A minibinder against the Panacea domain of a SocA-like antitoxin

A surface that mixes carboxylates with exposed hydrocarbon poses two problems at once. A partner must cover the nonpolar groups, and it must compensate any acidic group that it deprives of water. The antitoxin SocA-like Panacea domain-containing protein of Alphaproteobacteria presents such a site, with a stretch rich in aspartate and glutamate and a helix bearing aromatic and branched side chains among further acids. The binder is a helical protein of 91 residues.

Target sequence: MTYDPKKAAQLIARFIQKSGGNSINVLKAVKLVYLADRESIGRYGFPILDETRVSMPHGPVNSTTYSHINGEYDLGACGWADYLEDKEHHQIALANTALTVDDLEELSDADLECVDAVWERFGVMNQWELRDWTHNPKNIPEWEDPNGASNPIPLIRIMTALGMENAKELADEVHDYRTIDRVFLAVRVH

Starting binder: MSEELEEAVELLLSVAEGKDPEDKRVIEALIRAVEYFARGRQGFPFRRIYRVLRGVLSDEQAKRVFELLLEMASSERSKRIIQRYIERIEE

Computed backbone of the complex, before any changes:
């Protein structure tokens, strides 16, 4: 359970790079992040970001990433601001347009495959089309109407919605992956 | 398992023999990460692997591990990134 805001920022930055522009609509970014996590779960059995996903009235979101986008954290201290400017006029912009995909070093090749697949399918949709698509239970069965609040979407429900077999074995691999990653993040180097 | 995987694991196990329990735990996590990479399940950024390797291995050992990862890599992006880290160790 170790959220990496630098990785989340790089994930959004990659979507902006894929757009060919310098910024992206905030609601669109929020939905693309959820869809990228979902793609990773379907392909590899684990999410890109180690955080809680939640059902909100207008569809699912990654809870901690959503809060970072909305400025609820010190974005300079965590390294987010190295990749993304503060949101302005419902847009979030690249802080450094000179960075390449190879400079987004918190993203694995598996993460980038998921971004590419999600962008190919959903990149043409505007923020309202994405909102409508993602809070439709026919498209996202794990989403449930929270009646004005927010409800957690457990990983097992996403796996079930994706039709994945052996969900317990996959959940054990997710646990092993998170344990390894937690060890790596705790290491003091130099 | 591949020859590259065997060599990487043997190198890491050899290093672990002289380490305190915390560093042994880190090296065990590195072995699992390398095994995932060899199976095509690359879920760990190379930046993270690089930082951890430099924390518990000599420059020569860290370089050798990355050289073995380079030989196992299947994507051009992975090869470019691994090569960049090998060069960084050499500097």
């Amino acid at each position: 359970m170790t959220y990496d805001p630098k990785k989340a920022a790089q994930l959004i930055a990659r979507f902006i790079q894929k757009s060919g522009g310098n910024s992206i609509n905030v609601l669109k970014a929020v939905k693309l992040v959820y869809l990228a996590d979902r793609e990773s779960i379907g392909r590899y059995g684990f999410p890109i970001l180690d955080e809680t996903r939640v059902s909100m009235p207008h569809g699912p979101v990654n809870s901690t990433t959503y809060s970072h986008i909305n400025g609820e954290y010190d974005l300079g201290a965590c390294g987010w601001a190295d990749y993304l400017e503060d949101k302005e006029h419902h847009q979030i912009a690249l802080a450094n347009t000179a960075l390449t995909v190879d400079d987004l070093e918190e993203l694995s090749d598996a993460d980038l495959e998921c971004v590419d697949a999600v962008w190919e399918r959903f990149g043409v949709m505007n923020q309202w089309e994405l909102r409508d698509w993602t809070h439709n239970p026919k498209n996202i069965p794990e989403w449930e109407d929270p009646n004005g609040a927010s409800n957690p979407i457990p990983l097992i429900r996403i796996m079930t919605a994706l039709g994945m077999e052996n969900a317990k074995e996959l959940a054990d691999e997710v646990h092993d992956y998170r344990t390894i990653d937690r060890v790596f993040l705790a290491v003091r180097v130099h | 398992m591949s020859e590259e995987l065997e060599e990487a694991v043997e190198l890491l196990l050899s290093v672990a023999e002289g380490k305190d329990p915390e560093d042994k735990r880190v090296i065990e996590a590195l072995i699992r990460a390398v095994e995932y990479f060899a199976r095509g399940r690359q879920g760990f950024p190379f930046r993270r692997i690089y930082r951890v390797l430099r924390g518990v291995l000599s420059d020569e050992q860290a370089k050798r591990v990355f050289e073995l990862l380079l030989e196992m890599a299947s994507s051009e992006r992975s090869k470019r990134i691994i090569q960049r880290y090998i060069e960084r160790i050499e500097e």

All structures and outcomes here are computed rather than measured, and real binding may differ. Each trial modifies the best design so far. Target residues are identified as such, and all others belong to the binder.

1. Should Arg32Lys/Arg48Met/Arg54Met be adopted, the target is predicted to be held about equally tightly. In helix 2, Lys32 still rests against target Ile180 but lacks the salt bridge to target Asp176. In helix 3, Met48 gives up bridges to target Asp4, Glu106 and Asp181 and lies against target Phe184 and Leu185, while position 54 loses only a glancing contact. Nonpolar packing may offset the lost ion pairs. The starting design is retained.

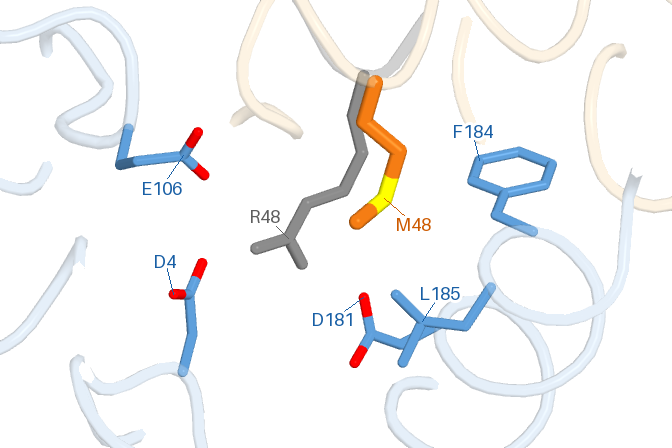
Arg48Met with target Asp4, Glu106, Asp181, Phe184 and Leu185; in close-ups the old side chain is gray, the new one orange and target residues blue. These views use one predicted model apiece and draw its polar contacts as dashes; the text counts only contacts that most of the models share.

2. Applied to the starting design, Leu30Lys/Arg39Leu is expected to disfavor binding. Leu30 in helix 2 sits against target Phe184, whereas loop residue Arg39 only grazes target Glu173. The variant cannot be placed reliably on the target and is dropped. A charge beside the phenyl ring is a plausible cause, although the replacements are not separated.

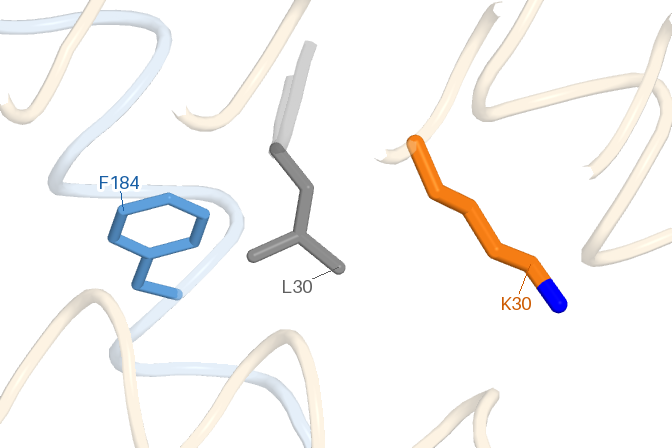
Leu30Lys, laid onto the earlier design's pose, with target Phe184.

3. Adding Gly55Ala to the binder should make modelled binding tighter. Gly55 in helix 3 has no lasting contact, while the new methyl group brushes target Val187 and Arg188. So light a touch explains little, and the greater helix propensity of alanine may contribute. Ala55 is carried forward.

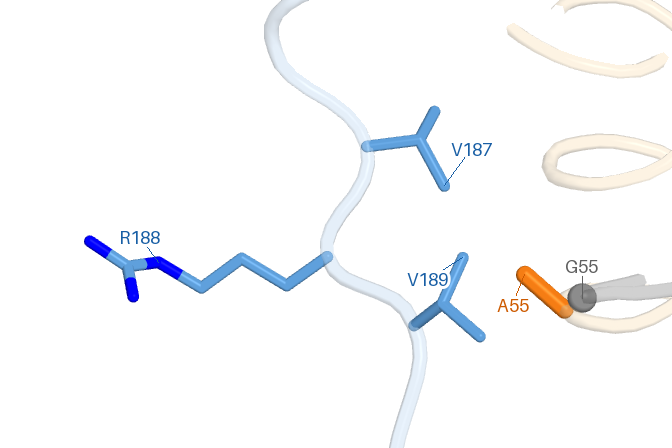
Gly55Ala with target Val187, Arg188 and Val189.

4. The computed affinity of the Val52Met/Arg84Asn variant declines sharply relative to the best design so far. Val52 in helix 3 fits against target Phe184 and Val187, and Arg84 in helix 5 pairs with target Asp103 and Glu105. No dependable complex emerges for the variant. Methionine may crowd the nonpolar patch, and short, neutral asparagine cannot reproduce the ion pairs; either could be responsible.

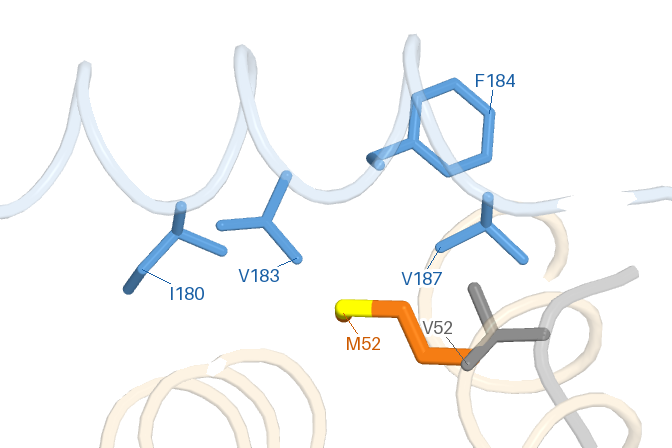
Val52Met with target Ile180, Val183, Phe184 and Val187.

5. Should Arg51Val/Arg80Tyr be adopted, the target is predicted to be held more weakly. Arg51 in helix 3 lies against target Val189, which valine scarcely reaches. Tyr80 in helix 5 touches target Asp102 but cannot form arginine's salt bridge. The bridges from Arg32 to target Asp176 and from Arg48 to target Glu106 also disappear, so the cost may be spread across the interface.

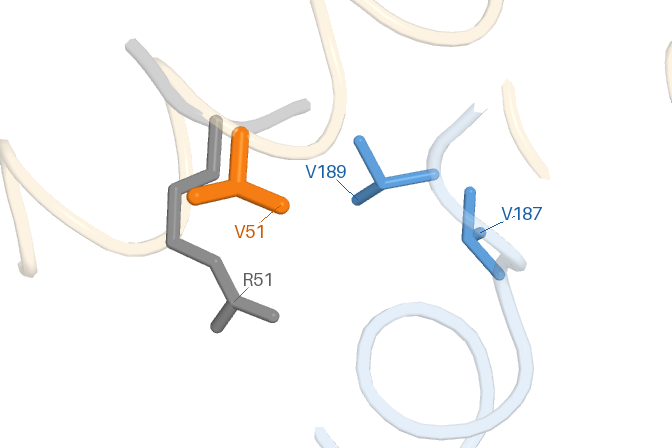
Arg51Val with target Val187 and Val189.

6. Applied to the best design so far, Ser75Asp disfavors predicted binding. The loop serine forms a hydrogen bond with target Asp109, and aspartate puts a second negative charge against that carboxylate. Repulsion is the likely penalty. Phe44 also loses contact with target Tyr177 and Ile180, and new packing by Gln42 and Ile49 apparently fails to compensate.

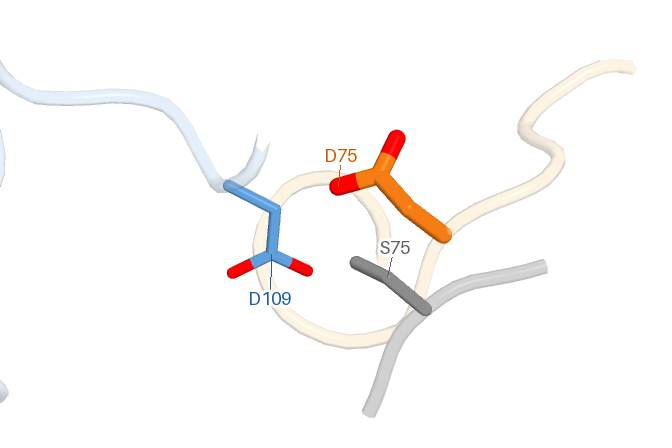
Ser75Asp with target Asp109.

7. Adding Arg32Tyr/Gln42Phe is expected to make binding weaker. Tyr32 keeps the contact with target Ile180 but forfeits the bridge to target Asp176, and Tyr36 comes away from target Ile180. Loop residue 42, which previously only skimmed the surface, gains a backbone hydrogen bond to target Ser108. The lost charge may outweigh that gain, but this trial cannot apportion the effect.

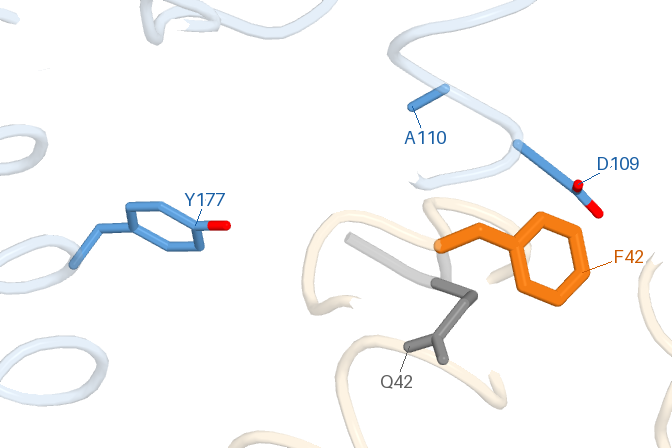
Gln42Phe with target Asp109, Ala110 and Tyr177.

8. The modelled affinity of the Val52Ile/Arg80Asn variant falls far below that of the best design so far. Its position on the target is uncertain. Isoleucine adds a carbon where valine meets target Phe184 and Val187, and asparagine removes the charge that paired with target Asp102. Position 52 may have little room to spare, but neither of its replacements has been made alone.

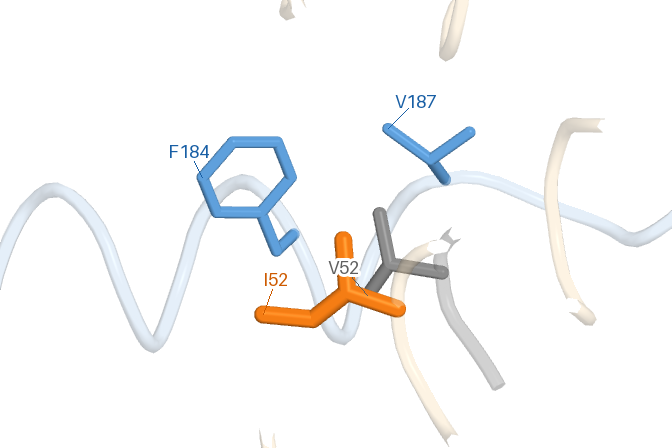
Val52Ile with target Phe184 and Val187.

9. Should Gly43Arg/Arg48Glu be adopted, the target is predicted to be held more tightly. Loop residue Gly43 offers a backbone hydrogen bond to target Tyr177; arginine instead lies against target Tyr44, Phe46 and Tyr177, aromatic partners that suit its long chain and flat cationic head. Glu48 retains contact with target Phe184 but loses the bridges to target Asp4, Glu106 and Asp181. As in trial 1, those bridges appear expendable when other packing is gained. Neither replacement can be credited alone, and both are carried forward.

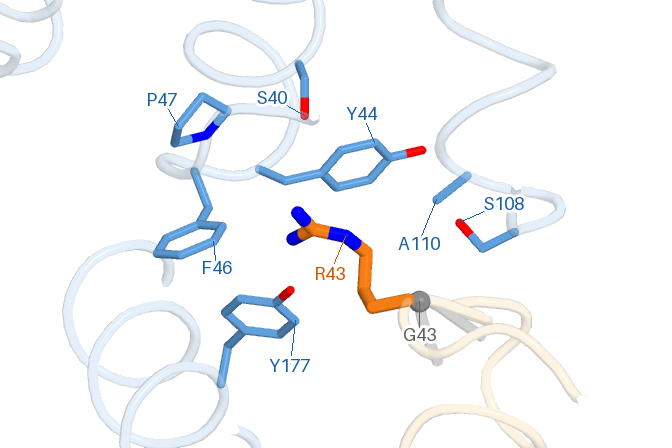
Gly43Arg with target residues including Tyr44, Phe46 and Tyr177.

10. Applied to this new design, Ala55Ser/Arg77Glu is expected to disfavor binding strongly. Ala55 only grazes target Val187, but Arg77 in helix 5 is deeply engaged: it donates hydrogen bonds to the backbone of target Val101, Leu104 and Leu107 and pairs with target Asp109. The variant has no reliable bound arrangement. Glutamate, which reverses the charge and cannot donate those bonds, is the likelier cause.

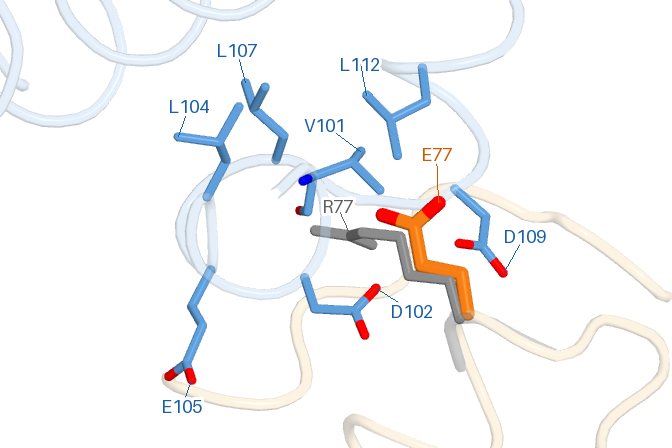
Arg77Glu, laid onto the earlier design's pose, with target residues including Val101, Leu104, Leu107 and Asp109.

11. Adding Leu30His should make predicted binding much weaker. Leucine covers target Phe184, whereas the histidine variant yields no trustworthy complex. Because this replacement stands alone, it identifies position 30 as sensitive. Together with trial 2, it suggests that the phenyl ring needs a nonpolar neighbor here.

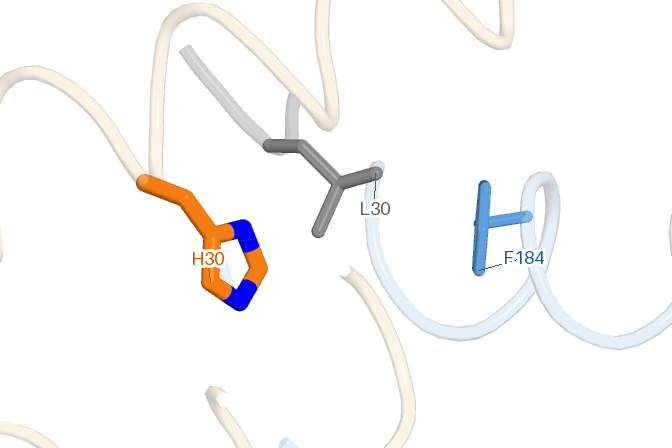
Leu30His with target Phe184.

12. The computed affinity of the Arg32Tyr variant declines relative to the best design so far. Tyrosine again touches target Ile180 without pairing with target Asp176. Nearby, Tyr36 loses its hydrogen bond to that aspartate, and Arg41 its bridge to target Glu173. The ring seems to unsettle a polar network, which could also account for trial 7.

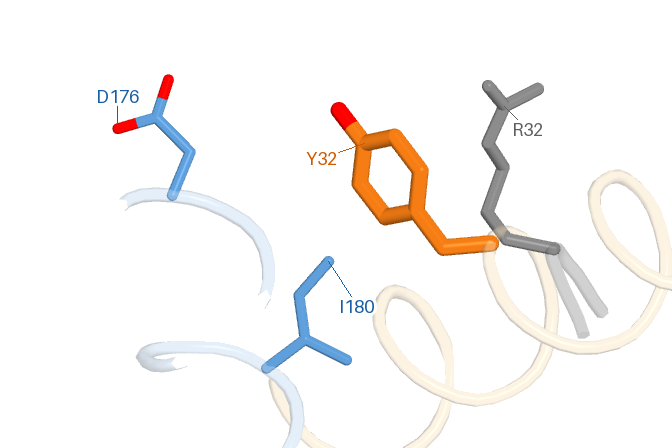
Arg32Tyr with target Asp176 and Ile180.

13. Should Glu6Arg/Val9Ile/Ala29Gln be adopted, a tighter hold on the target is predicted. Positions 6 and 9 in helix 1 make no persistent target contact before or after. In helix 2, Gln29 keeps alanine's contacts with target Ile180 and Val183 but not with target Phe184, while Arg84 gains a hydrogen bond to the backbone of target Asp102. These changes do not clearly explain the improvement. All three replacements are carried forward.

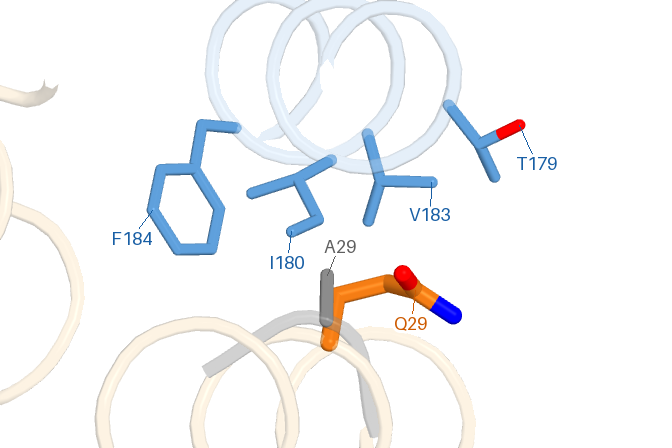
Ala29Gln with target Thr179, Ile180, Val183 and Phe184.

14. Applied to the best design so far, Arg80Met strongly disfavors modelled binding. Methionine still touches target Asp102, but the salt bridge is gone. Elsewhere, Arg41 leaves target Tyr44 and Phe44 leaves target Phe184. Tyrosine and asparagine at position 80 also accompanied declines, so positive charge, rather than contact alone, appears to matter here.

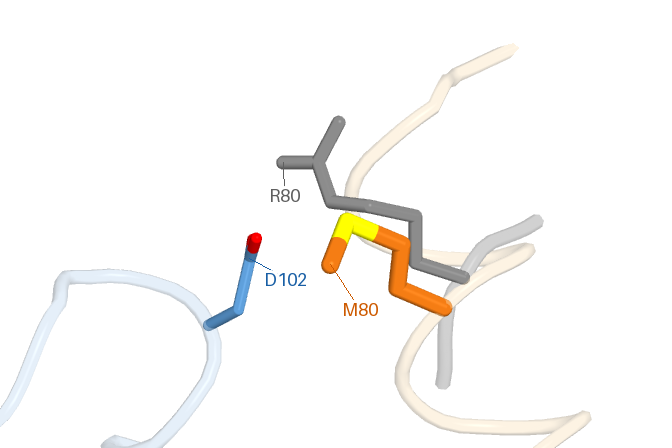
Arg80Met with target Asp102.

15. Adding Gln42Leu is expected to make binding tighter. Glutamine brushes target Ser108, and leucine adds only a light touch on target Ala110. Ile49 gains contact with target Phe184, while Arg43 leaves target Phe46 and Arg84 loses its bridge to target Asp103. The direct contacts offer little explanation, though the loop may settle differently. Leu42 is carried forward.

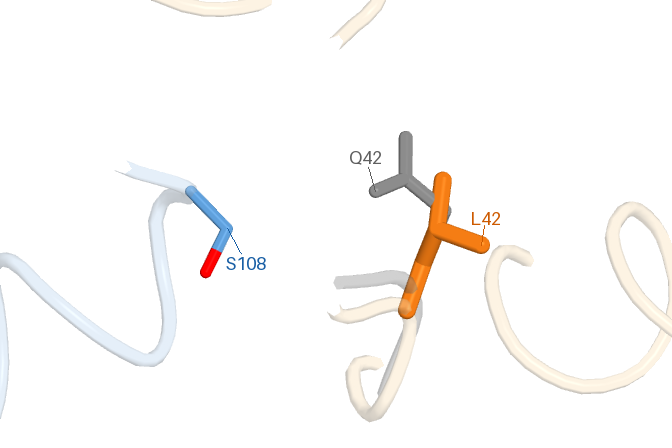
Gln42Leu with target Ser108.

16. The computed affinity of the Arg32Lys variant is on par with that of the best design so far. Here lysine preserves both the bridge to target Asp176 and the packing against target Ile180. A flexible cation seems to suffice, although trial 1 cautions against crediting the bridge alone. Arg32 is retained.

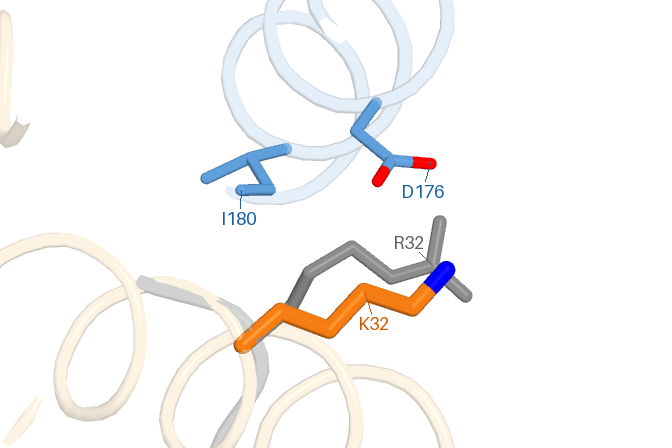
Arg32Lys with target Asp176 and Ile180.

17. Should Ala33Phe/Pro45Asn/Arg77Val be adopted, the target is predicted to be held far more weakly. Ala33 in helix 2 lightly touches target Ile180 and Phe184, loop residue Pro45 rests on target Glu106, and Arg77 engages target Asp109 and the nearby backbone. The variant cannot be positioned with confidence. Valine can make none of arginine's side-chain hydrogen bonds, but crowding by Phe33 or a loosened loop could also contribute.

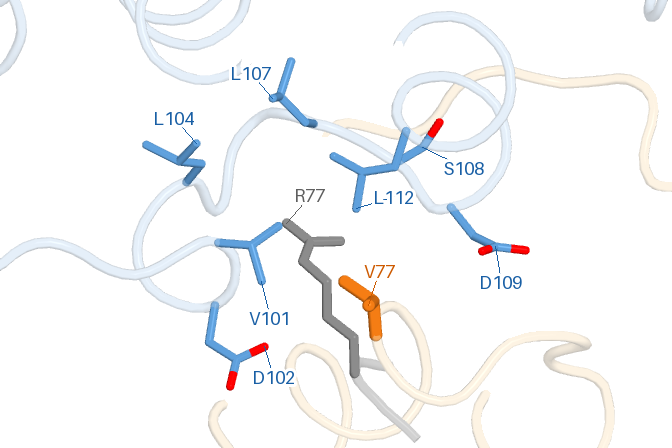
Arg77Val with target residues including Val101, Leu104, Leu107 and Asp109.

The best design overall comes from trial 15 and carries Glu6Arg/Val9Ile/Ala29Gln/Gln42Leu/Gly43Arg/Arg48Glu/Gly55Ala. Its predicted binding is far better than that of the starting design, and its interface is modelled with confidence.

Final binder: MSEELREAIELLLSVAEGKDPEDKRVIEQLIRAVEYFARGRLRFPFREIYRVLRAVLSDEQAKRVFELLLEMASSERSKRIIQRYIERIEE

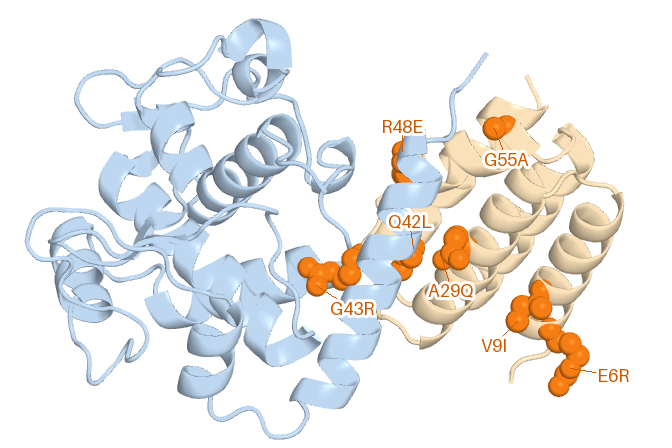
The final complex, with the target pale blue, the binder pale orange and side chains that differ from the start as orange spheres.

The predictions favor nonpolar cover for the target helix bearing Tyr177, Ile180, Val183, Phe184 and Val187. Leu30, Phe44, Ile49 and Val52 converge on target Phe184, with Val26 and Gln29 alongside. Alanine at 55 and leucine at 42 each help despite minimal contact, whereas Arg43 is favored in combination with Glu48. In the final complex, Arg43 lies against target Tyr177 and makes polar contacts with target Ser40 and Asp111.

Opposite the acids, the predictions favor cations and hydrogen-bond donors: Arg77 for target Asp109 and the neighboring backbone, Ser75 for the same aspartate, Arg80 for target Asp102, and arginine or lysine at 32 near target Asp176. The clearest things to avoid are a polar residue at 30, tyrosine at 32, an acid at 75 and loss of charge at 80. Replacing Arg77 or enlarging Val52 also appears unfavorable, although that evidence comes only from combined replacements.